# Nanobody mutations at the interface with a HicB family protein

The target is a HicB family protein from the Patescibacteria group.

Target sequence: MRKYKNTLQKGSVRYVVFKENDVWYAAGLEFNIVESGDTPQEAILLLFESLSGYVESAKKIKSRPNILNQTTNDEYETMWQNSQKDKEQTKNIFSSGILNMNQILQGLPVPA

Starting nanobody (both chains numbered sequentially): EVQLVESGGGLVQAGGSLRLSCVASGITIGDAVLAWYRQPPGNERDWVATIIGNFEIYADSVKGRFTVSRDNAKNTLYLQMNSLEPEDTATYYCWDYYYNIWGQGTLVTVSS

The two are predicted to dock like this:
Amino acid sequence: MRKYKNTLQKGSVRYVVFKENDVWYAAGLEFNIVESGDTPQEAILLLFESLSGYVESAKKIKSRPNILNQTTNDEYETMWQNSQKDKEQTKNIFSSGILNMNQILQGLPVPA
Amino acid sequence: EVQLVESGGGLVQAGGSLRLSCVASGITIGDAVLAWYRQPPGNERDWVATIIGNFEIYADSVKGRFTVSRDNAKNTLYLQMNSLEPEDTATYYCWDYYYNIWGQGTLVTVSS
């Protein structure tokens, strides 16, 4: 049986974007990375930068797979599970989805 | 000079579809981080979708109904809007993250 979903070559990170106490947050579940911002887009972009940097750092030091497959926070796990149900979405969850490892490793595009 | 020009807005009945275009000049769309925002009448600008490299992030309110895409050969960003609802009525704006440049907007009106 495979023990790890994510490796340096393949996998994915689930994310949720939510508002709490008038602050926007974006959390990447499998890395336990959370960013915040004044807008949901700011939080999302900061999360993407942090996810990309995390994987790049893990790649440079050839980290063990467990840092890519952390035990998820119960609160964010609940948020993600609720976002997958076809329920009312007025309860603070703004966006959710999955980022593939390939997309994370590419990082933000840089203007030519 | 970097410029973004939106088009494709109009009047459509609920349940209908529209495709918005955002033609860029002064930048290469494939190297950009681009987003769609919308401003409902009398309200603040809300984030709709962002395209980062080869992946897309959506607000949950439009997920499954709207699709963002780009055509690098035409240097154009698209927003395909399906299953439109009256709540989707807004002026839709294209936005570039790196230059913080907005287009002029294109009005979408969804009638019941």

All structures, and every gain, loss or neutral effect described here, come from computation rather than measurement.

## The CDR loops and the target's C-terminal region

Round 1 introduces p.Asp31Asn in CDR1, and the predicted interaction with the target is essentially unaffected. Both side chains only graze the target's tail, from Pro109 to Ala112, so the negative charge seems to matter little at this peripheral site. The starting sequence remains the working design.

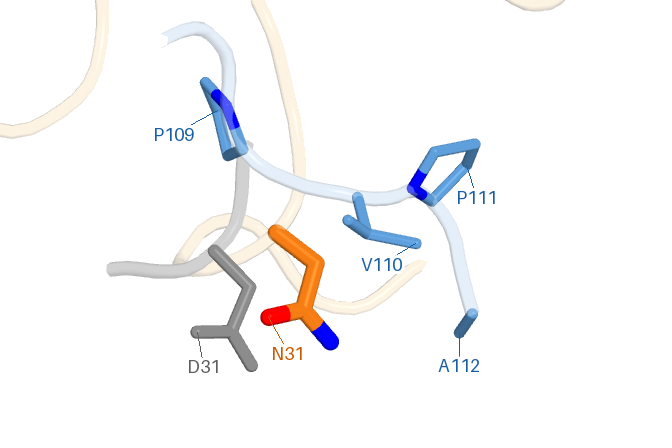
Binder p.Asp31Asn beside target Pro109 to Ala112, with the old side chain gray, the new one orange and target residues blue. These views use one predicted model apiece and draw its polar contacts as dashes; the text follows the consensus of the predictions, so the two can differ.

Round 2 combines p.Asn54Asp and p.Phe55Ile in CDR2 with p.Tyr98Lys in CDR3. Scoring suggests better binding, and all three are carried forward. The pose shifts, and binder Asp54 rests against target Gln103, which Asn54 only brushed. Binder Ile55 keeps the phenylalanine's contact with target Leu99 but trades Phe48 and Gln103 for Tyr15 and Ile44, a largely hydrophobic setting suited to an aliphatic side chain.

Binder Lys98 still lies along target Pro109 and Val110. It gives up the tyrosine's Pro111 contact and hydrogen bond to the Pro109 backbone, and forms a backbone hydrogen bond with Ala112. No single mutation can be credited.

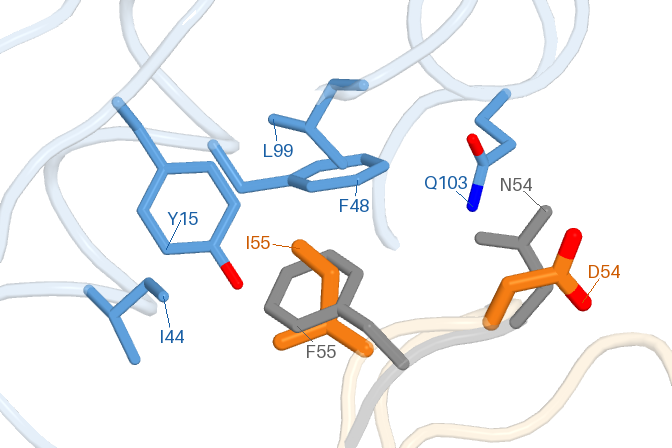
Binder p.Phe55Ile and p.Asn54Asp near target Tyr15, Ile44, Phe48, Leu99 and Gln103, with the old binder laid onto the new pose.

Round 3 makes p.Gly53Tyr in CDR2. Judged against the working design, the variant's predicted hold is firmer, and it is adopted. Glycine scarcely reached target Gln103, whereas tyrosine packs against Phe48, Gln103 and Gln106 and hydrogen-bonds to Gln106 and the Gly107 backbone. Neighboring binder Asp54 also gains a hydrogen bond to target Gln103. A large ring with a polar tip probably suits this previously unfilled site, where aromatic and polar groups meet.

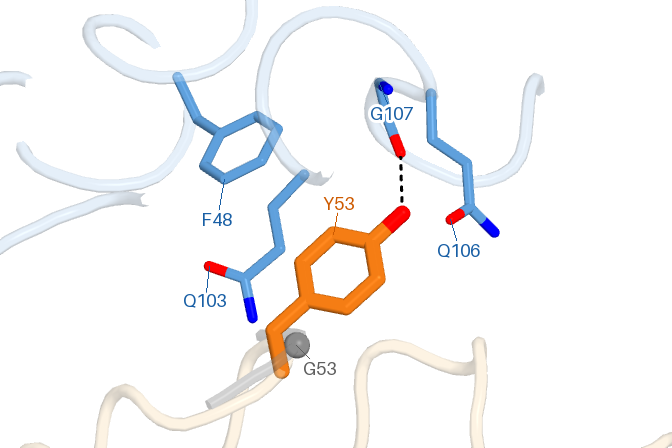
Binder p.Gly53Tyr with target Phe48, Gln103, Gln106 and Gly107.

## The helical face around target Leu45 and Phe48

Round 4 introduces p.Tyr97Ile in CDR3. The predicted interaction suffers severely, and the mutation is dropped. Binder Tyr97 spans target Leu45 and Pro111 and hydrogen-bonds to Glu49, tying the helix to the tail. Isoleucine is shorter and has no hydroxyl, so it probably cannot fill that role, although the variant yields no reliable pose in which to check.

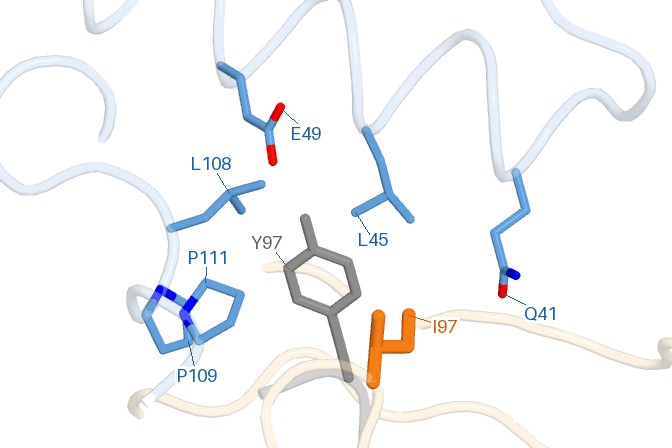
Binder p.Tyr97Ile near target Leu45, Glu49 and Pro111, with the variant laid onto the earlier design's pose.

Round 5 combines p.Thr50Gln, p.Tyr53Ser and p.Ile55Met, all in CDR2. Scoring suggests much poorer binding, and the working design stands. The variant cannot be placed with confidence. It replaces a threonine hydrogen-bonded to target Gln41, the ring resting on target Phe48, and an isoleucine packed against target Tyr15 and Leu99. Serine could hardly cover the ring's area, but any of the three changes may contribute.

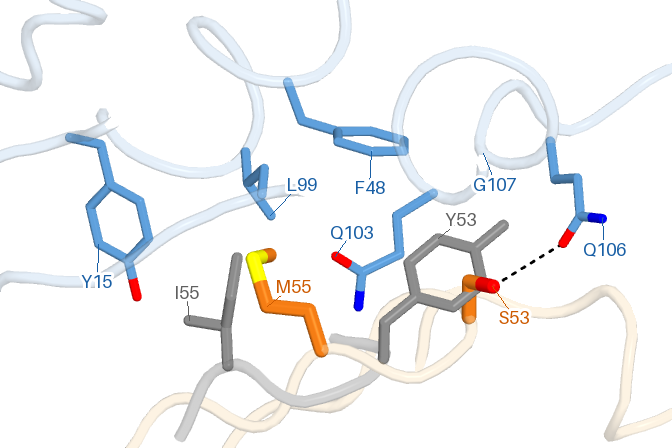
Binder p.Tyr53Ser and p.Ile55Met near target Tyr15, Phe48, Leu99, Gln103 and Gln106.

Round 6 makes p.Ile52Val in CDR2. The variant's modelled hold is firmer than the working design's, so valine is kept. Although a carbon smaller, it retains the contacts with target Leu45 and Phe48. Next door, binder Tyr53 leaves target Gln106 and loses its bond to the Gly107 backbone, instead packing against Leu99 and Gly107 and bonding to the Gln103 backbone. The smaller neighbor may let the ring settle more favorably.

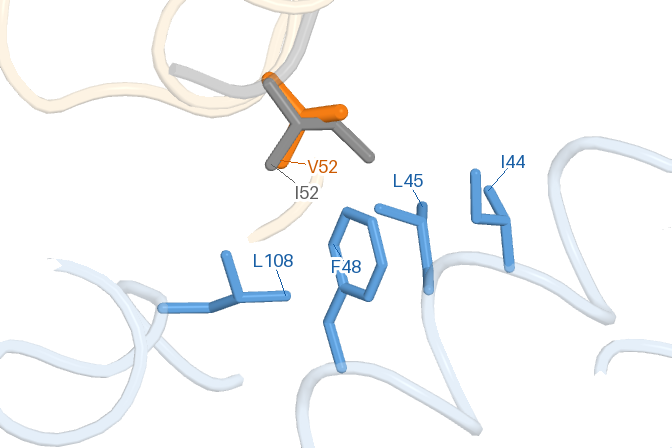
Binder p.Ile52Val with target Ile44, Leu45, Phe48 and Leu108.

## CDR1 and its neighbors at the interface

Round 7 introduces p.Ala35Ile in CDR1. The predicted interaction suffers, and alanine stays. Alanine lies at the edge of contact with target Gln41, and isoleucine adds only a glancing contact with Leu45. Binder Trp47 and Thr50 lose their hydrogen bonds to target Gln41, while binder Val52 reaches target Leu108. Branched, nonpolar bulk may sit poorly beside the glutamine, but the contacts do not establish the cause.

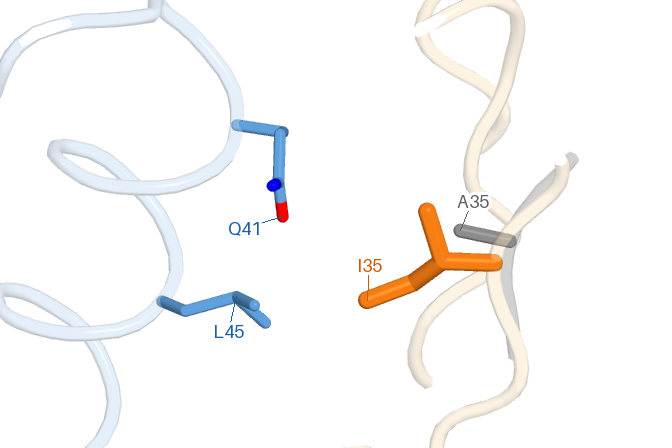
Binder p.Ala35Ile with target Gln41 and Leu45.

Round 8 combines p.Asp31Asn, p.Tyr53Gln and p.Asp54Leu. Scoring suggests far poorer binding, and none is retained. Binder Gln53 preserves the contacts with target Phe48 and Gln103, including the backbone hydrogen bond, but loses Leu99, Gly107 and Leu108. Binder Leu54 cannot reproduce the aspartate's hydrogen bond to target Gln103. Since binder Asn31 remains peripheral and was neutral alone, the CDR2 changes are the likelier cause.

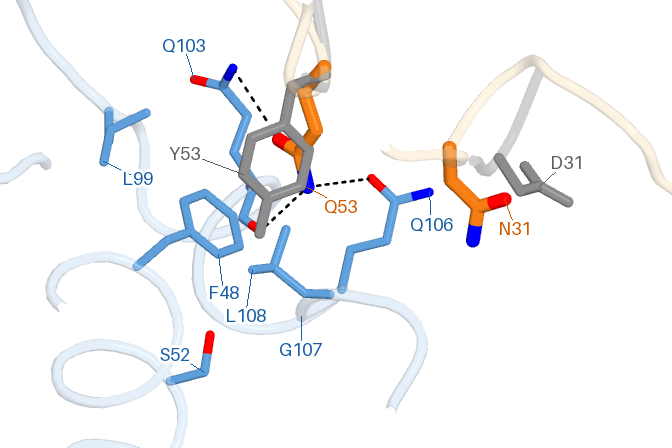
Binder p.Tyr53Gln and p.Asp31Asn, shown with target Phe48, Leu99, Gln103, Gly107 and Leu108.

Round 9 joins p.Tyr53Gln with p.Trp95Leu and p.Tyr97Lys in CDR3. The variant's predicted hold is much looser than the working design's, and it is discarded. No dependable pose emerges. Binder Trp95 had only slight contact with target Gln41, but both tyrosines packed broadly. Lysine could in principle pair with target Glu49, yet lacks the flat ring that lay against Leu45 and Pro111. The individual effects cannot be separated.

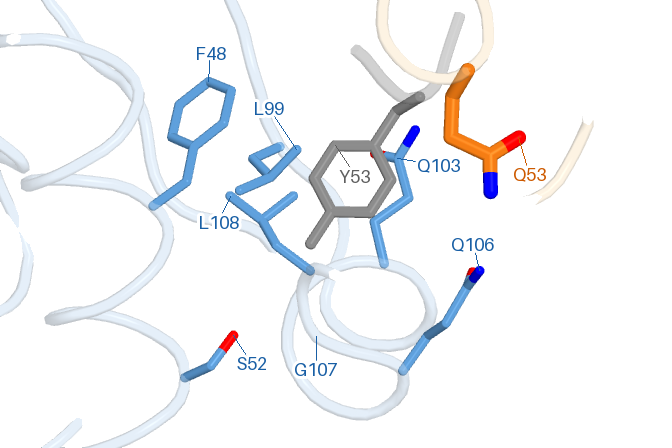
Binder p.Tyr53Gln near target Phe48, Leu99, Gln103 and Leu108, with the variant laid onto the earlier design's pose.

Round 10 combines p.Asp31Asn and p.Ala35Gln in CDR1 with p.Glu56Ser in CDR2. The predicted interaction benefits, and this variant becomes the working design. Binder Asn31 skims target Gln106 and Pro109 as aspartate did, binder Gln35 only brushes target Gln41 and Leu45, and neither residue at binder position 56 makes a steady contact.

Elsewhere, binder Val52, Ile57 and Tyr97 gain packing against target Leu108, Phe94 and Val110, respectively. Binder Tyr37, Trp47 and Thr50 lose their hydrogen bonds to target Gln41, so such losses alone are unlikely to explain round 7. The benefit may be indirect and cannot be assigned to one mutation.

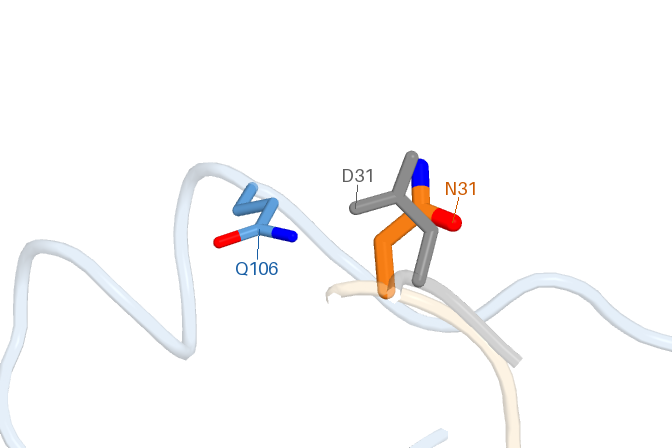
Binder p.Asp31Asn beside target Gln106.

## CDR2 and the hydrophobic surface

Round 11 makes the reversion p.Val52Ile. Scoring suggests much poorer binding, so valine remains. Isoleucine keeps target Leu45 and Phe48 but loses Leu108. Binder Tyr53 returns toward target Gln106, giving up Leu99, Leu108 and its bond to the Gln103 backbone. This largely mirrors round 6 and supports the inference that the extra carbon disturbs the neighboring ring.

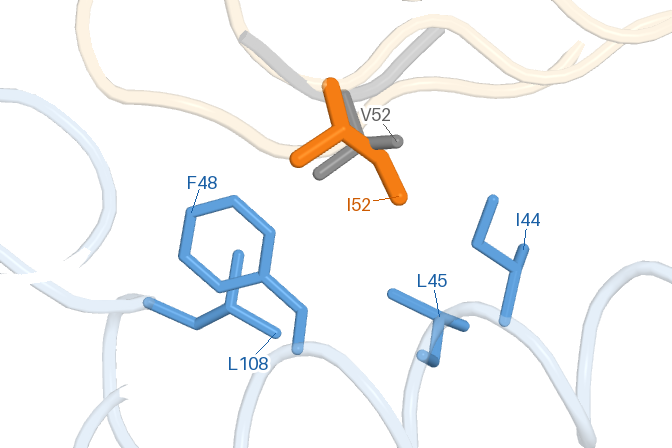
Binder p.Val52Ile with target Ile44, Leu45, Phe48 and Leu108.

Round 12 introduces p.Ile55Leu. Against the working design, the variant's computed hold is far looser, and it is set aside. Binder Ile55 packs against target Tyr15 and Phe48, whereas leucine keeps Tyr15 and exchanges Phe48 for Ile44 and Leu99. Binder Val52 loses target Leu45 and Phe48, and binder Tyr53 loses target Leu99. Because the two side chains are isomers, branching probably matters here through its effect on the surrounding loop.

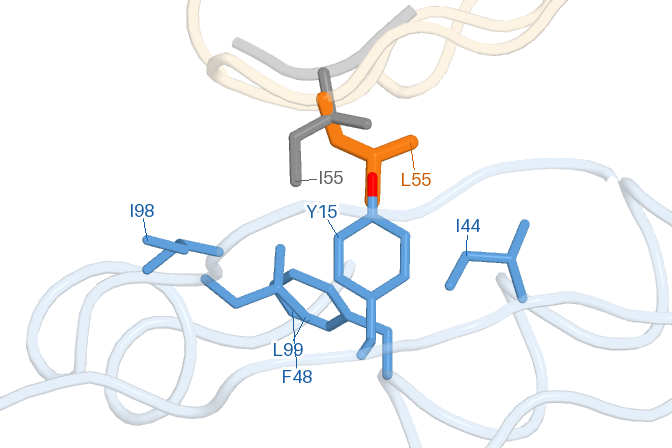
Binder p.Ile55Leu with target Tyr15, Ile44, Phe48 and Leu99.

Round 13 makes p.Ile55Tyr. The predicted interaction suffers greatly, and isoleucine is retained. Tyrosine leaves target Tyr15 and Phe48 to pack against Ile98 and Leu99, hydrogen-bonding to the Ile98 backbone and to Gln103. Binder Asp54 loses its own bond to that glutamine. The new polar contacts apparently do not compensate for the compact fit of isoleucine.

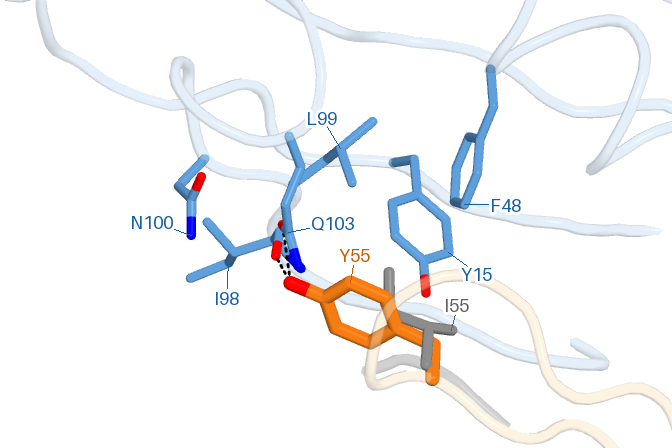
Binder p.Ile55Tyr with target Tyr15, Phe48, Ile98, Leu99 and Gln103.

## Binder contacts around target Leu108 and Pro109

Round 14 combines p.Val52Met, p.Tyr53Gly and p.Lys98Tyr. Scoring suggests far poorer binding, and the working design is unchanged. In a shifted pose, binder Met52 adds target Pro109 to valine's contacts. Binder Tyr98 bonds to the target's Pro109 backbone and trades Val110 for Pro111. Binder Gly53, however, loses all the ring's packing and only grazes target Pro109, while binder Asp54 and Ile55 lose target Gln103 and Tyr15, respectively. Removing the ring is a plausible cause, though it is not isolated.

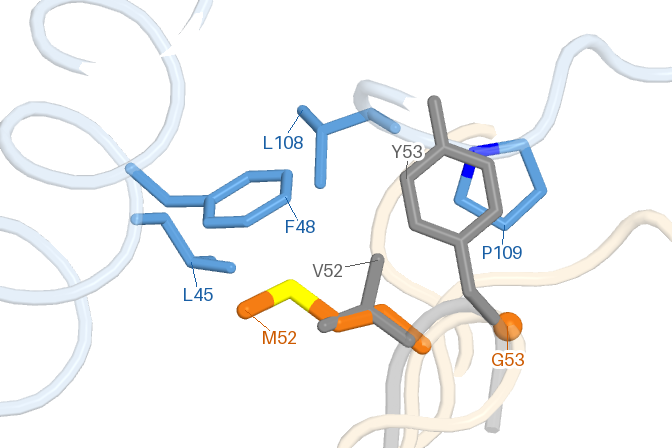
Binder p.Tyr53Gly and p.Val52Met near target Leu45, Phe48, Leu108 and Pro109, with the old binder laid onto the new pose.

Round 15 combines p.Tyr53Gly, p.Asp54Thr and p.Lys98Glu. The variant's predicted hold is much looser than the working design's, and it is not kept. Its placement is too uncertain to assign contacts. The mutations remove the ring, replace the aspartate bonded to target Gln103, and reverse a charge beside target Pro109 and Val110. The lysine had no salt bridge to the target, so an electrostatic explanation would be speculative.

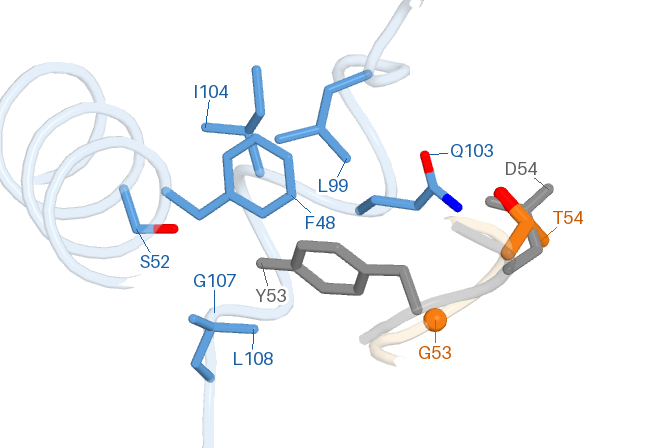
Binder p.Tyr53Gly and p.Asp54Thr near target Phe48, Leu99, Gln103 and Leu108, with the variant laid onto the earlier design's pose.

Round 16 joins p.Ala32Ser and p.Val33Thr in CDR1 with p.Tyr53Gly. The predicted interaction suffers heavily, and the variant is rejected. Again, no credible pose is found. Binder Ala32 only skimmed target Pro109, but binder Val33 packed against target Leu45 and Pro109, where threonine would substitute a hydroxyl for a methyl group. That added polarity may compound the loss of the ring.

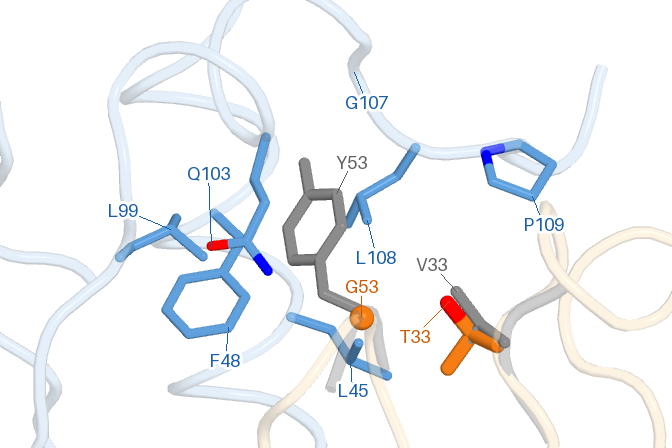
Binder p.Tyr53Gly and p.Val33Thr near target Leu45, Phe48, Leu108 and Pro109, with the variant laid onto the earlier design's pose.

## What the predictions favor

The best design overall comes from round 10. It has a confidently modelled interface and is predicted to bind far better than the starting nanobody. It carries p.Asp31Asn, p.Ala35Gln, p.Ile52Val, p.Gly53Tyr, p.Asn54Asp, p.Phe55Ile, p.Glu56Ser and p.Tyr98Lys.

Its sequence is: EVQLVESGGGLVQAGGSLRLSCVASGITIGNAVLQWYRQPPGNERDWVATIVYDISIYADSVKGRFTVSRDNAKNTLYLQMNSLEPEDTATYYCWDYKYNIWGQGTLVTVSS

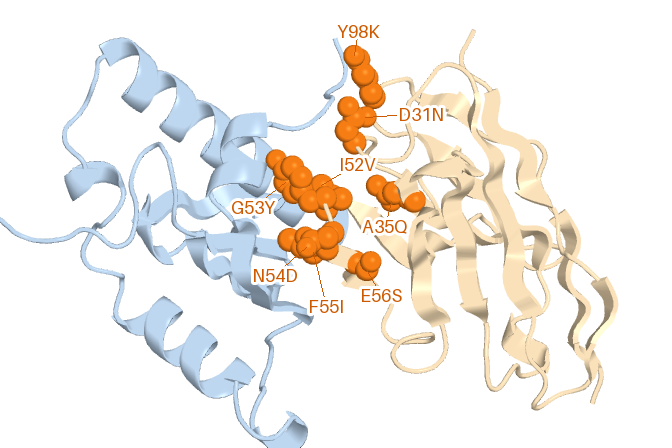
The final complex, with the target pale blue, the binder pale orange and side chains that differ from the start as orange spheres.

The predictions favor a closely fitted CDR2 around target Phe48. Binder position 53 suits tyrosine, which also reaches target Leu99, Gln103, Gly107 and Leu108. It is best flanked by a small valine at 52 and a hydrogen-bond acceptor such as aspartate at 54, with isoleucine at 55 against target Tyr15 and Phe48. In CDR3, the predictions favor tyrosine at 97, linking target Leu45 and Glu49 to the tail.

Supporting contacts, none tested alone, come from binder Val33 and Lys98 at target Pro109, and from binder Trp47, Ile57 and Lys63 at target Phe94. Hydrogen bonds to target Gln41 appear dispensable.

The predictions disfavor isoleucine at binder positions 35, 52 and 97, leucine or tyrosine at 55, and every tested combination that removes binder Tyr53. On this target, they reward side chains whose shape preserves their neighbors' packing more consistently than those that add bulk or hydrogen bonds.